Interviewer: The target is a DUF1541 domain-containing protein from Piscibacillus halophilus; the sequence shown may be a single domain of it.
Target sequence: MPTYPVGSNAISQADHMGGMMENVEVTIVAAYETTAYATTYTSTNTGITIEEHKWIVQEEFLDVGEGKLEKGTKVHTNAEDMKGMKDTIHNIDFSLSTTVYMVNFNLPNGRKVTNHKWVVEEELESLE
Starting binder sequence: MEVRLRDGSIVFAVPLDNDGKKYRFELITEEQNEDGGYNISSERISVSSEEELRELLRRLAEQ

The predicted pose of the binder on its target:
């Protein structure tokens, strides 16, 4: 059973996304036990190399099997977590084996973000 | 500062702390999903000037 069950709320302290998810209430949509990776890749949206993007998960890489990917490994994804991520090559920076969450939350401008991938358990706090 | 892309996505830059040599931004892209909600994307960028950032945004808007 995940620490934050599907349908529950939590507070995100994730510092990625330009701080837009720091101290933000999120709703848990899905939870998976897996390995999350920080990776470096070149976005097809901007052509810019994004260093240490957090997070992409084991299941999102093509043809890699179940084994933990070592730092420096180059792997291909067709995941669309981010605009410009589909069909890119990722260089593995580091990993964290944990529970990862897909979440919904509201932006300050009133727009609702749905099915955002990914926040790791270590980045979430209880509402209490 | 924000721009609209040809596919209807909205892009804006959020300033980050710079390292004294470059201007750092998180480039945020908002795309509307099939369910009517939004997907957000982030790309951490460094540019030598605000002018370089404006040029990047202009280039994206023309795609």
């Amino acid at each position: 059973m995940p620490t934050y069950p599907v349908g529950s709320n939590a507070i995100s302290q994730a510092d990625h996304m330009g701080g837009m998810m720091e101290n933000v209430e999120v709703t848990i949509v899905a939870a998976y036990e897996t390995t999350a990776y920080a990776t470096t890749y070149t976005s097809t949206n901007t052509g810019i190399t994004i260093e240490e993007h957090k997070w992409i998960v084991q299941e999102e890489f093509l043809d890699v099997g179940e084994g933990k990917l070592e730092k420096g490994t180059k792997v291909h994804t067709n995941a669309e977590d981010m605009k410009g991520m589909k069909d890119t090559i990722h260089n593995i920076d580091f990993s964290l084996s944990t529970t990862v969450y897909m979440v919904n939350f509201n932006l300050p401008n009133g727009r609702k973000v749905t099915n955002h991938k990914w926040v790791v358990e270590e980045e979430l706090e209880s509402l209490e | 500062m924000e721009v609209r892309l040809r596919d209807g996505s909205i892009v804006f830059a959020v300033p980050l702390d710079n390292d004294g040599k470059k201007y750092r931004f998180e480039l945020i892209t908002e795309e509307q999903n099939e369910d009517g909600g939004y997907n957000i994307s982030s790309e951490r960028i460094s540019v030598s000037s605000e002018e370089e950032l404006r040029e990047l945004l202009r280039r994206l808007a023309e795609q």
Every structure and every binding outcome discussed here is computed rather than measured, and any of them may turn out to be mistaken. The first variant is Ser41→Asn. What does the binder's Ser41 do before the change?

Designer: Ser41 sits on strand 4 of the binder. It packs against the target's Met82 and hydrogen-bonds to the backbone of the target's Lys83. With asparagine there, the variant is predicted to impair binding, so the starting design remains the current lead. Asn41 keeps both contacts and also packs on Lys83, but the binder's Thr29 and Glu31 stop packing on that lysine, and Glu43 loses a hydrogen bond to the target's Asn45. Perhaps the larger side chain crowds its neighbours.

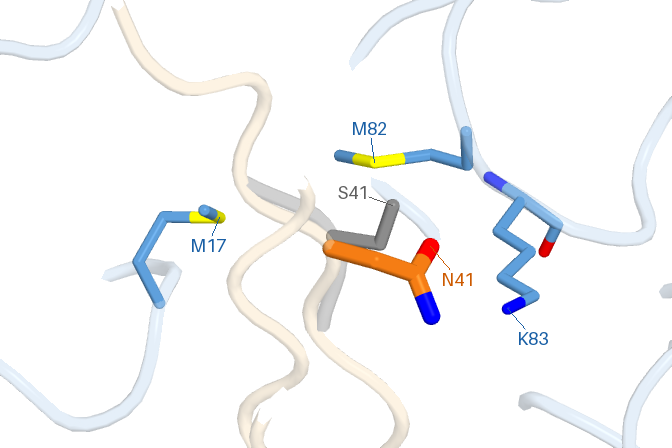
Close-up of Ser41→Asn, with the old side chain in gray, the new one in orange and the target's Met17, Met82 and Lys83 in blue. Dashes in these pictures mark polar contacts in a single prediction; the description keeps to bonds found in a majority of the models.

Interviewer: Next is Gly37→Ile, also on strand 4. What does the glycine contribute?

Designer: Very little directly: it only grazes the target's Lys112 and Thr114. The isoleucine variant comes out behind in the prediction, and the lead is unchanged. Ile37 does gain contacts, with backbone-to-backbone hydrogen bonds to Lys112 and Thr114 and packing on Val113. Elsewhere, the binder's Glu30 loses its packing on Leu107 and its hydrogen bond to Asn109, and Asn33 loses its hydrogen bond to Thr114. A likely reason is size: a bulky residue where there was no side chain may shift the neighbours.

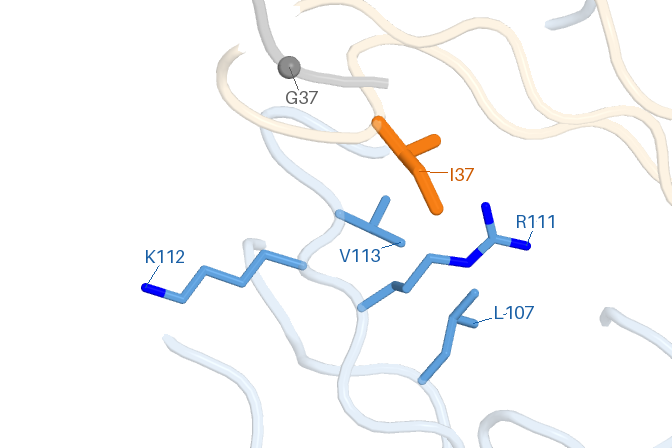
Close-up of Gly37→Ile, with the old binder laid onto the new pose and the target's Leu107, Arg111, Lys112 and Val113 drawn.

Interviewer: One residue along is Tyr38. What about Tyr38→Lys?

Designer: Tyr38 packs on the target's Arg111 and Lys112, and its backbone pairs by hydrogen bonds with Lys112 and Thr114. The substitution is predicted to be strongly deleterious, and the lead stays put. The model gives no binding arrangement reliable enough to read new contacts from. Charge offers a plausible explanation: lysine brings a positive charge to a patch that already holds an arginine and a lysine.

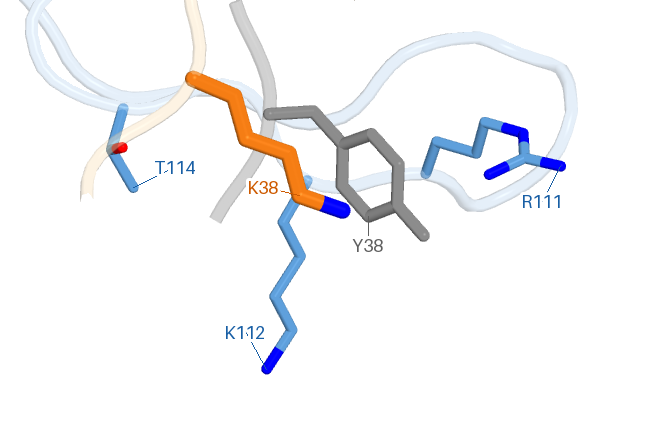
Close-up of Tyr38→Lys beside the target's Arg111, Lys112 and Thr114.

Interviewer: Then Lys22→Arg, in a loop of the binder.

Designer: Lys22 has no lasting contact with the target. The variant is predicted to be neutral, and the lead is kept as it is. Arg22 makes no lasting contact either. That fits a swap of one positive residue for another away from the interface.

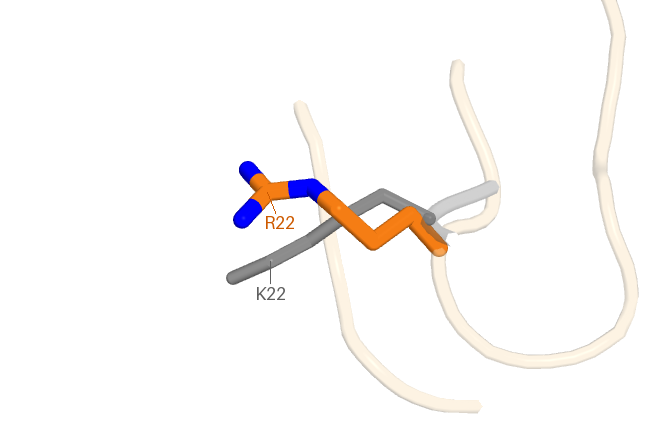
Close-up of Lys22→Arg, where no target residue is close enough to be drawn.

Interviewer: Now a double variant, Ser41→Met + Glu43→Leu. We have met Ser41; what does Glu43 do?

Designer: Glu43, also on strand 4, hydrogen-bonds to the target's Ser43, Asn45 and Thr46, and packs on Thr46 and Ile50. Predicted affinity is lower for the pair, so the lead holds. Met41 still packs on Met82 but loses the hydrogen bond to Lys83's backbone. Leu43 keeps only the packing on Ile50. The binder's Glu26 and Ser42 pick up contacts around the target's His16 and Gly18, while Thr29 and Glu30 lose some of theirs. Both new side chains are nonpolar and cannot replace the lost hydrogen bonds, which probably matters, though the pair cannot show which substitution costs more.

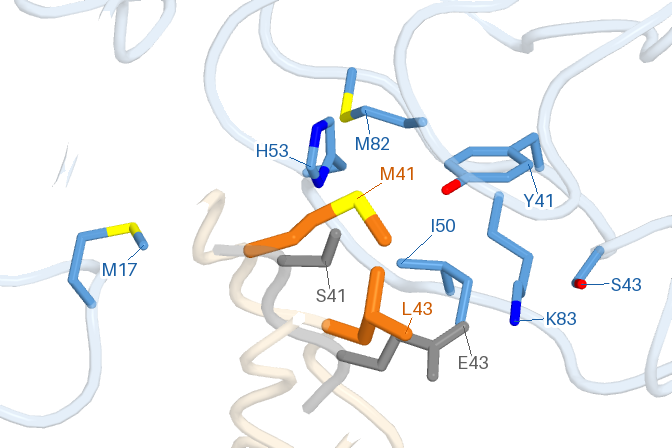
Close-up of Ser41→Met + Glu43→Leu with the target's Met17, Tyr41, Ser43, Ile50, His53, Met82 and Lys83.

Interviewer: Asp35→Gln comes next. Where is that aspartate?

Designer: In a loop, hydrogen-bonded to the target's Thr114. Replacing it is predicted to make almost no difference, and the lead does not change. Gln35 loses the hydrogen bond and merely brushes Thr114. The inference is that this polar contact adds little to the predicted binding.

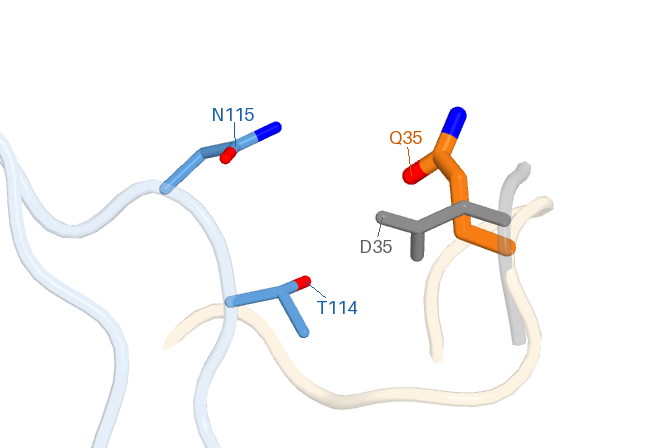
Close-up of Asp35→Gln near the target's Thr114 and Asn115.

Interviewer: Another pair: Ile10→Leu + Leu60→Glu.

Designer: Ile10, on strand 2, lightly touches the target's Arg111. Leu60, on the helix, packs on Thr46. Together the substitutions come out behind in the prediction, and the lead remains. Leu10 touches Arg111 as lightly as before. Glu60 makes only slight contact with Asn45 and Thr46, and the binder's Glu43 loses its hydrogen bond to Asn45. Putting a charge where a nonpolar side chain packed may be part of the cause, but the two effects are not separated.

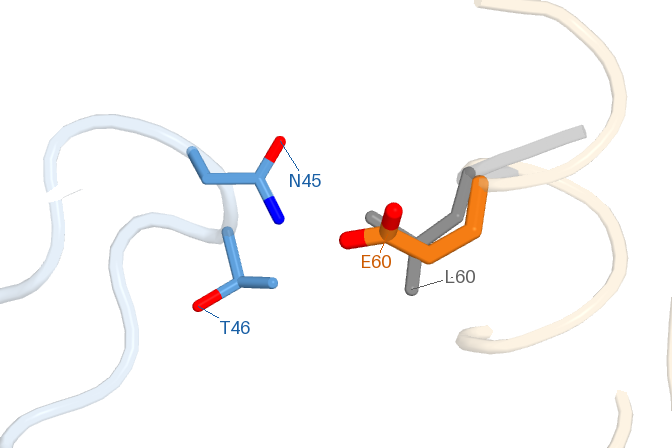
Close-up of Leu60→Glu at the target's Asn45 and Thr46.

Interviewer: What happens with Thr29→Glu, on strand 3?

Designer: Thr29 packs on the target's Lys83. The glutamate variant is predicted to impair binding severely, so it is dropped. No trustworthy bound arrangement emerges, so there are no new contacts to compare. A negative charge beside a lysine might have been expected to help, so simple charge pairing does not explain this result.

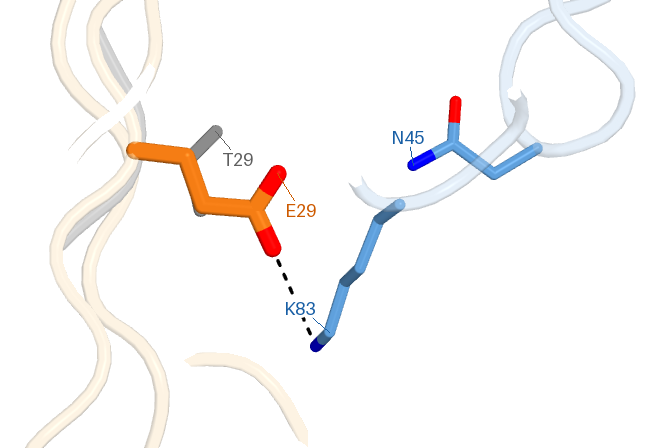
Close-up of Thr29→Glu with the target's Asn45 and Lys83.

Interviewer: Next, Lys21→Asp + Ile40→Met.

Designer: Lys21 is in a loop with no steady contact to the target. Ile40, on strand 4, packs on the target's Met17, Leu107 and Val113. This pair is predicted to be beneficial and becomes the current lead. Asp21 still touches nothing steadily, while Met40 packs on Met17, Met20, Met21, Phe105, Leu107 and Val113. The binder's Ile10 and Glu30 now pack on Arg111 as well. Methionine's long nonpolar side chain plausibly suits this greasy pocket, but the two substitutions were not tried apart, so the gain cannot be assigned to either.

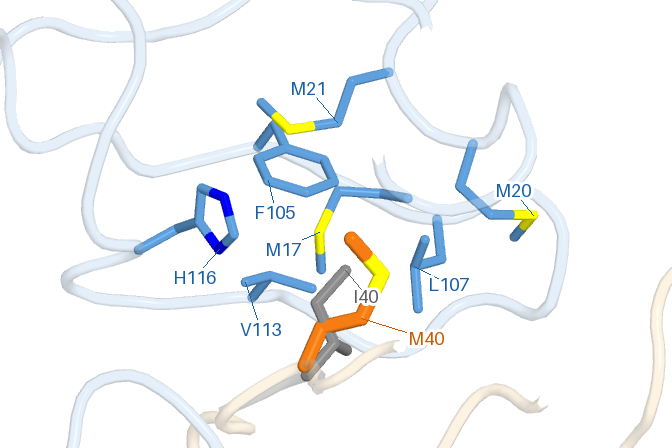
Close-up of Ile40→Met among the target's Met17, Met20, Met21, Phe105, Leu107, Val113 and His116.

Interviewer: On that new lead, consider Glu30→Leu.

Designer: Glu30, on strand 3, packs on the target's Leu107 and Arg111, hydrogen-bonds to Asn109 and forms a salt bridge with Arg111. Without it, predicted affinity is higher, and this variant takes over as the current lead. Leu30 keeps only the packing on Leu107. Around it, the binder's Ser41 now packs on Lys83 and Arg44 hydrogen-bonds to the backbone of Glu51, but Asp7 and Glu31 lose their salt bridges to Lys83, Met40 no longer packs on Leu107, and the binder's Arg4 lies near the like-charged Arg111. A nonpolar side chain does match Leu107, yet the contacts as a whole do not account for the gain.

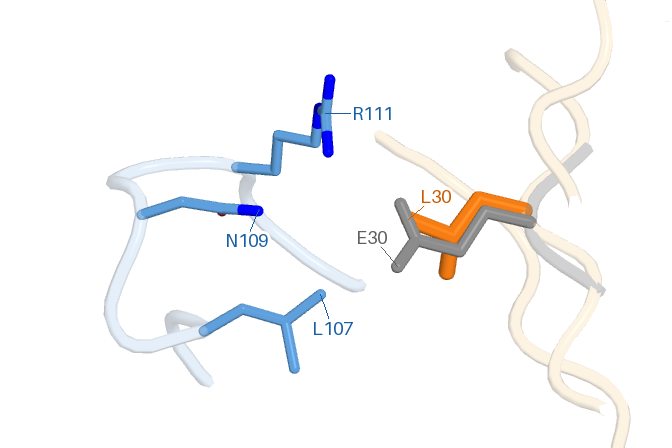
Close-up of Glu30→Leu with the target's Leu107, Asn109 and Arg111.

Interviewer: Back to Glu43, this time as Glu43→Asp + Leu60→Asp.

Designer: In this lead Glu43 has the same contacts as at the start, while Leu60 only skims the target's Asn45. The pair is predicted to be deleterious, and the lead stands. Asp43 retains all of Glu43's listed contacts, and Asp60 has no steady one. The binder's Ile28 gains packing on Met17, and Glu31 regains its salt bridge to Lys83. Those contacts do not explain the loss, and the pair leaves open which substitution causes it.

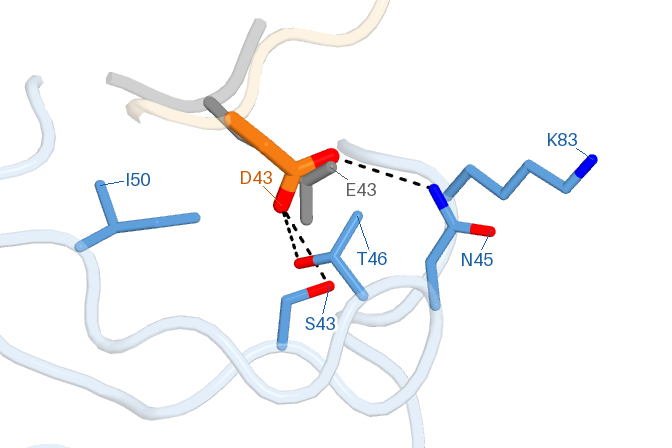
Close-up of Glu43→Asp with the target's Ser43, Asn45, Thr46, Ile50 and Lys83.

Interviewer: And Ile10→Ala + Ile28→Ala?

Designer: Ile10 packs on the target's Arg111, and Ile28, on strand 3, packs on Met20. The double variant falls far behind in the prediction, so neither alanine is carried forward. Ala10 just touches Arg111, while Ala28 still packs on Met20. There are gains, including a salt bridge from the binder's Asp7 to Lys83, but Asp35 loses its hydrogen bond to Thr114, Met40 its packing on Met21, and Arg44 its hydrogen bond to Glu51's backbone. Trimming two large nonpolar side chains probably leaves less buried surface, though the share of each is unknown.

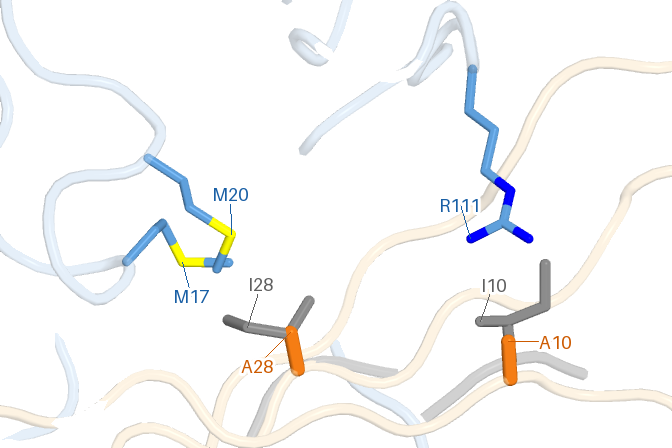
Close-up of Ile10→Ala + Ile28→Ala with the target's Met17, Met20 and Arg111.

Interviewer: Glu43 again, in Glu43→Asn + Gln63→Asn.

Designer: Glu43's contacts are as before, and Gln63, in a loop at the binder's end, has no steady contact. The result is predicted to be worse, and the lead is retained. Asn43 keeps a hydrogen bond to Thr46 and packing on Ile50, but loses its hydrogen bonds to Ser43 and Asn45. Asn63 still touches nothing steadily. The binder's Asp7 and Glu31 form salt bridges with Lys83, while Ser41 stops packing on it. The lost hydrogen bonds at position 43 are a reasonable suspect, not an isolated cause.

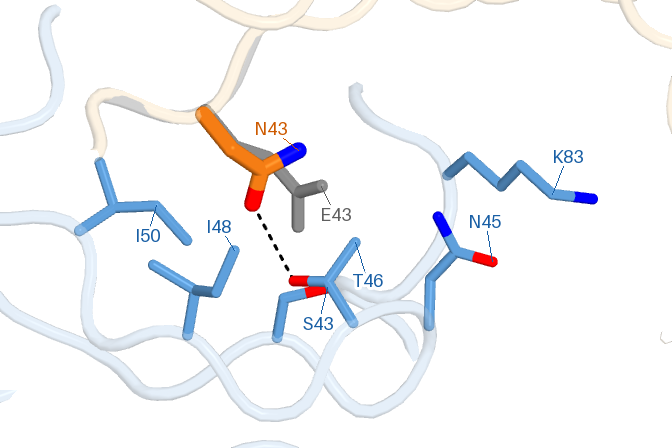
Close-up of Glu43→Asn with the target's Ser43, Asn45, Thr46, Ile48, Ile50 and Lys83.

Interviewer: Is there a variant that changes Glu43 alone?

Designer: Yes, Glu43→Ser, starting from that same set of hydrogen bonds and packing. It is predicted to impair binding by a wide margin, and the lead is untouched. Ser43 only packs on the target's Ile50; every hydrogen bond is gone. There are scattered gains and losses elsewhere, among them the loss of Ile10's packing on Arg111. The short side chain probably cannot reach the polar residues that glutamate engages.

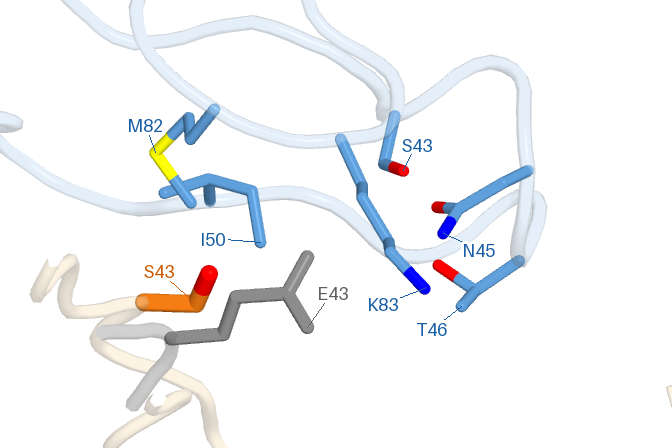
Close-up of Glu43→Ser with the target's Ser43, Asn45, Thr46, Ile50, Met82 and Lys83.

Interviewer: What about Met40→Tyr?

Designer: In the lead, Met40 packs on the target's Met17, Met20, Met21, Phe105 and Val113. Tyrosine comes out behind in the prediction, so methionine stays. Tyr40 hydrogen-bonds to Met17's backbone and packs on Leu107, but loses Met21. The binder's Ile28 also stops packing on Met20, and Arg44 loses its hydrogen bond to Glu51's backbone. A bulky, partly polar ring may fit this nonpolar pocket less well than methionine.

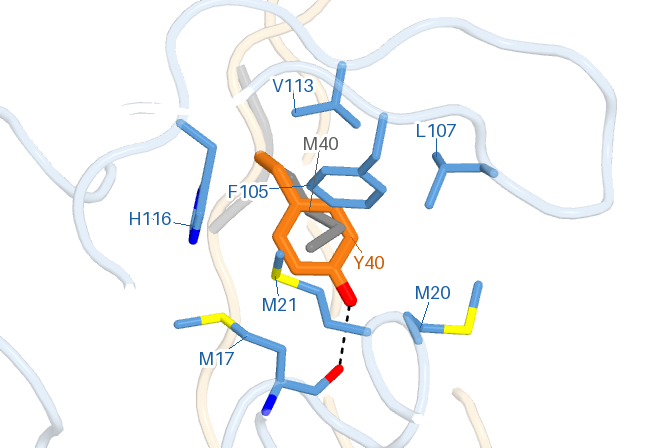
Close-up of Met40→Tyr with the target's Met17, Met20, Met21, Phe105, Leu107, Val113 and His116.

Interviewer: And Glu31→Asp, on strand 3?

Designer: Glu31 packs on the target's Lys83. The shorter acid is predicted to be neutral, and the lead is not replaced. Asp31 hardly reaches Lys83, but the binder's Asp7 forms a salt bridge with it, Asn33 hydrogen-bonds to Thr114's backbone, and Leu60 packs on Thr46. Keeping a negative charge near Lys83 may be enough.

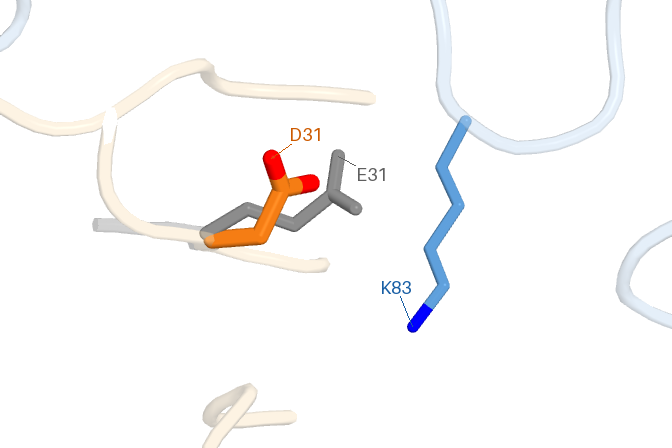
Close-up of Glu31→Asp beside the target's Lys83.

Interviewer: Which design is the overall best, then?

Designer: The lead carrying Lys21→Asp, Ile40→Met and Glu30→Leu. Its predicted improvement over the starting design is large.
Final binder sequence: MEVRLRDGSIVFAVPLDNDGDKYRFELITLEQNEDGGYNMSSERISVSSEEELRELLRRLAEQ

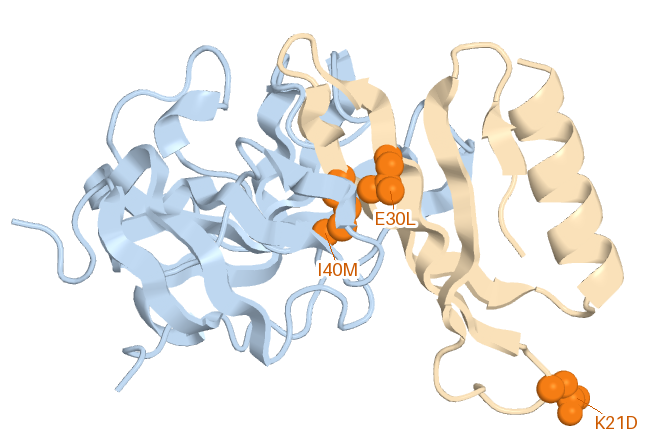
The whole final complex, with the target in pale blue, the binder in pale orange and the side chains that differ from the start as orange spheres.

Interviewer: What does this target want from a binder?

Designer: The predictions favor a nonpolar centre with polar contacts around it. At position 40, a long, flexible nonpolar side chain such as methionine suits the target's Met17, Met20, Met21, Phe105 and Val113; tyrosine is predicted to be worse. At position 30, leucine against Leu107 is favored over glutamate, despite the lost salt bridge. Large nonpolar residues at 10 and 28 look worth keeping, though their alanine swaps were only tried together.

Position 43 wants glutamate, facing Ser43, Asn45, Thr46 and Ile50. Serine alone is predicted to do great harm, and leucine, aspartate and asparagine all fall behind too, though each came with a second substitution. Position 41 favors a small serine by Met82 and Lys83, and position 38 favors tyrosine by Arg111 and Lys112.

The things to avoid are added positive charge at 38, glutamate at 29 and bulk at 37. Acidic residues at 60 are doubtful, since both were tried only in pairs. Positions 22, 31 and 35 tolerate the one substitution tried at each, so they leave more freedom.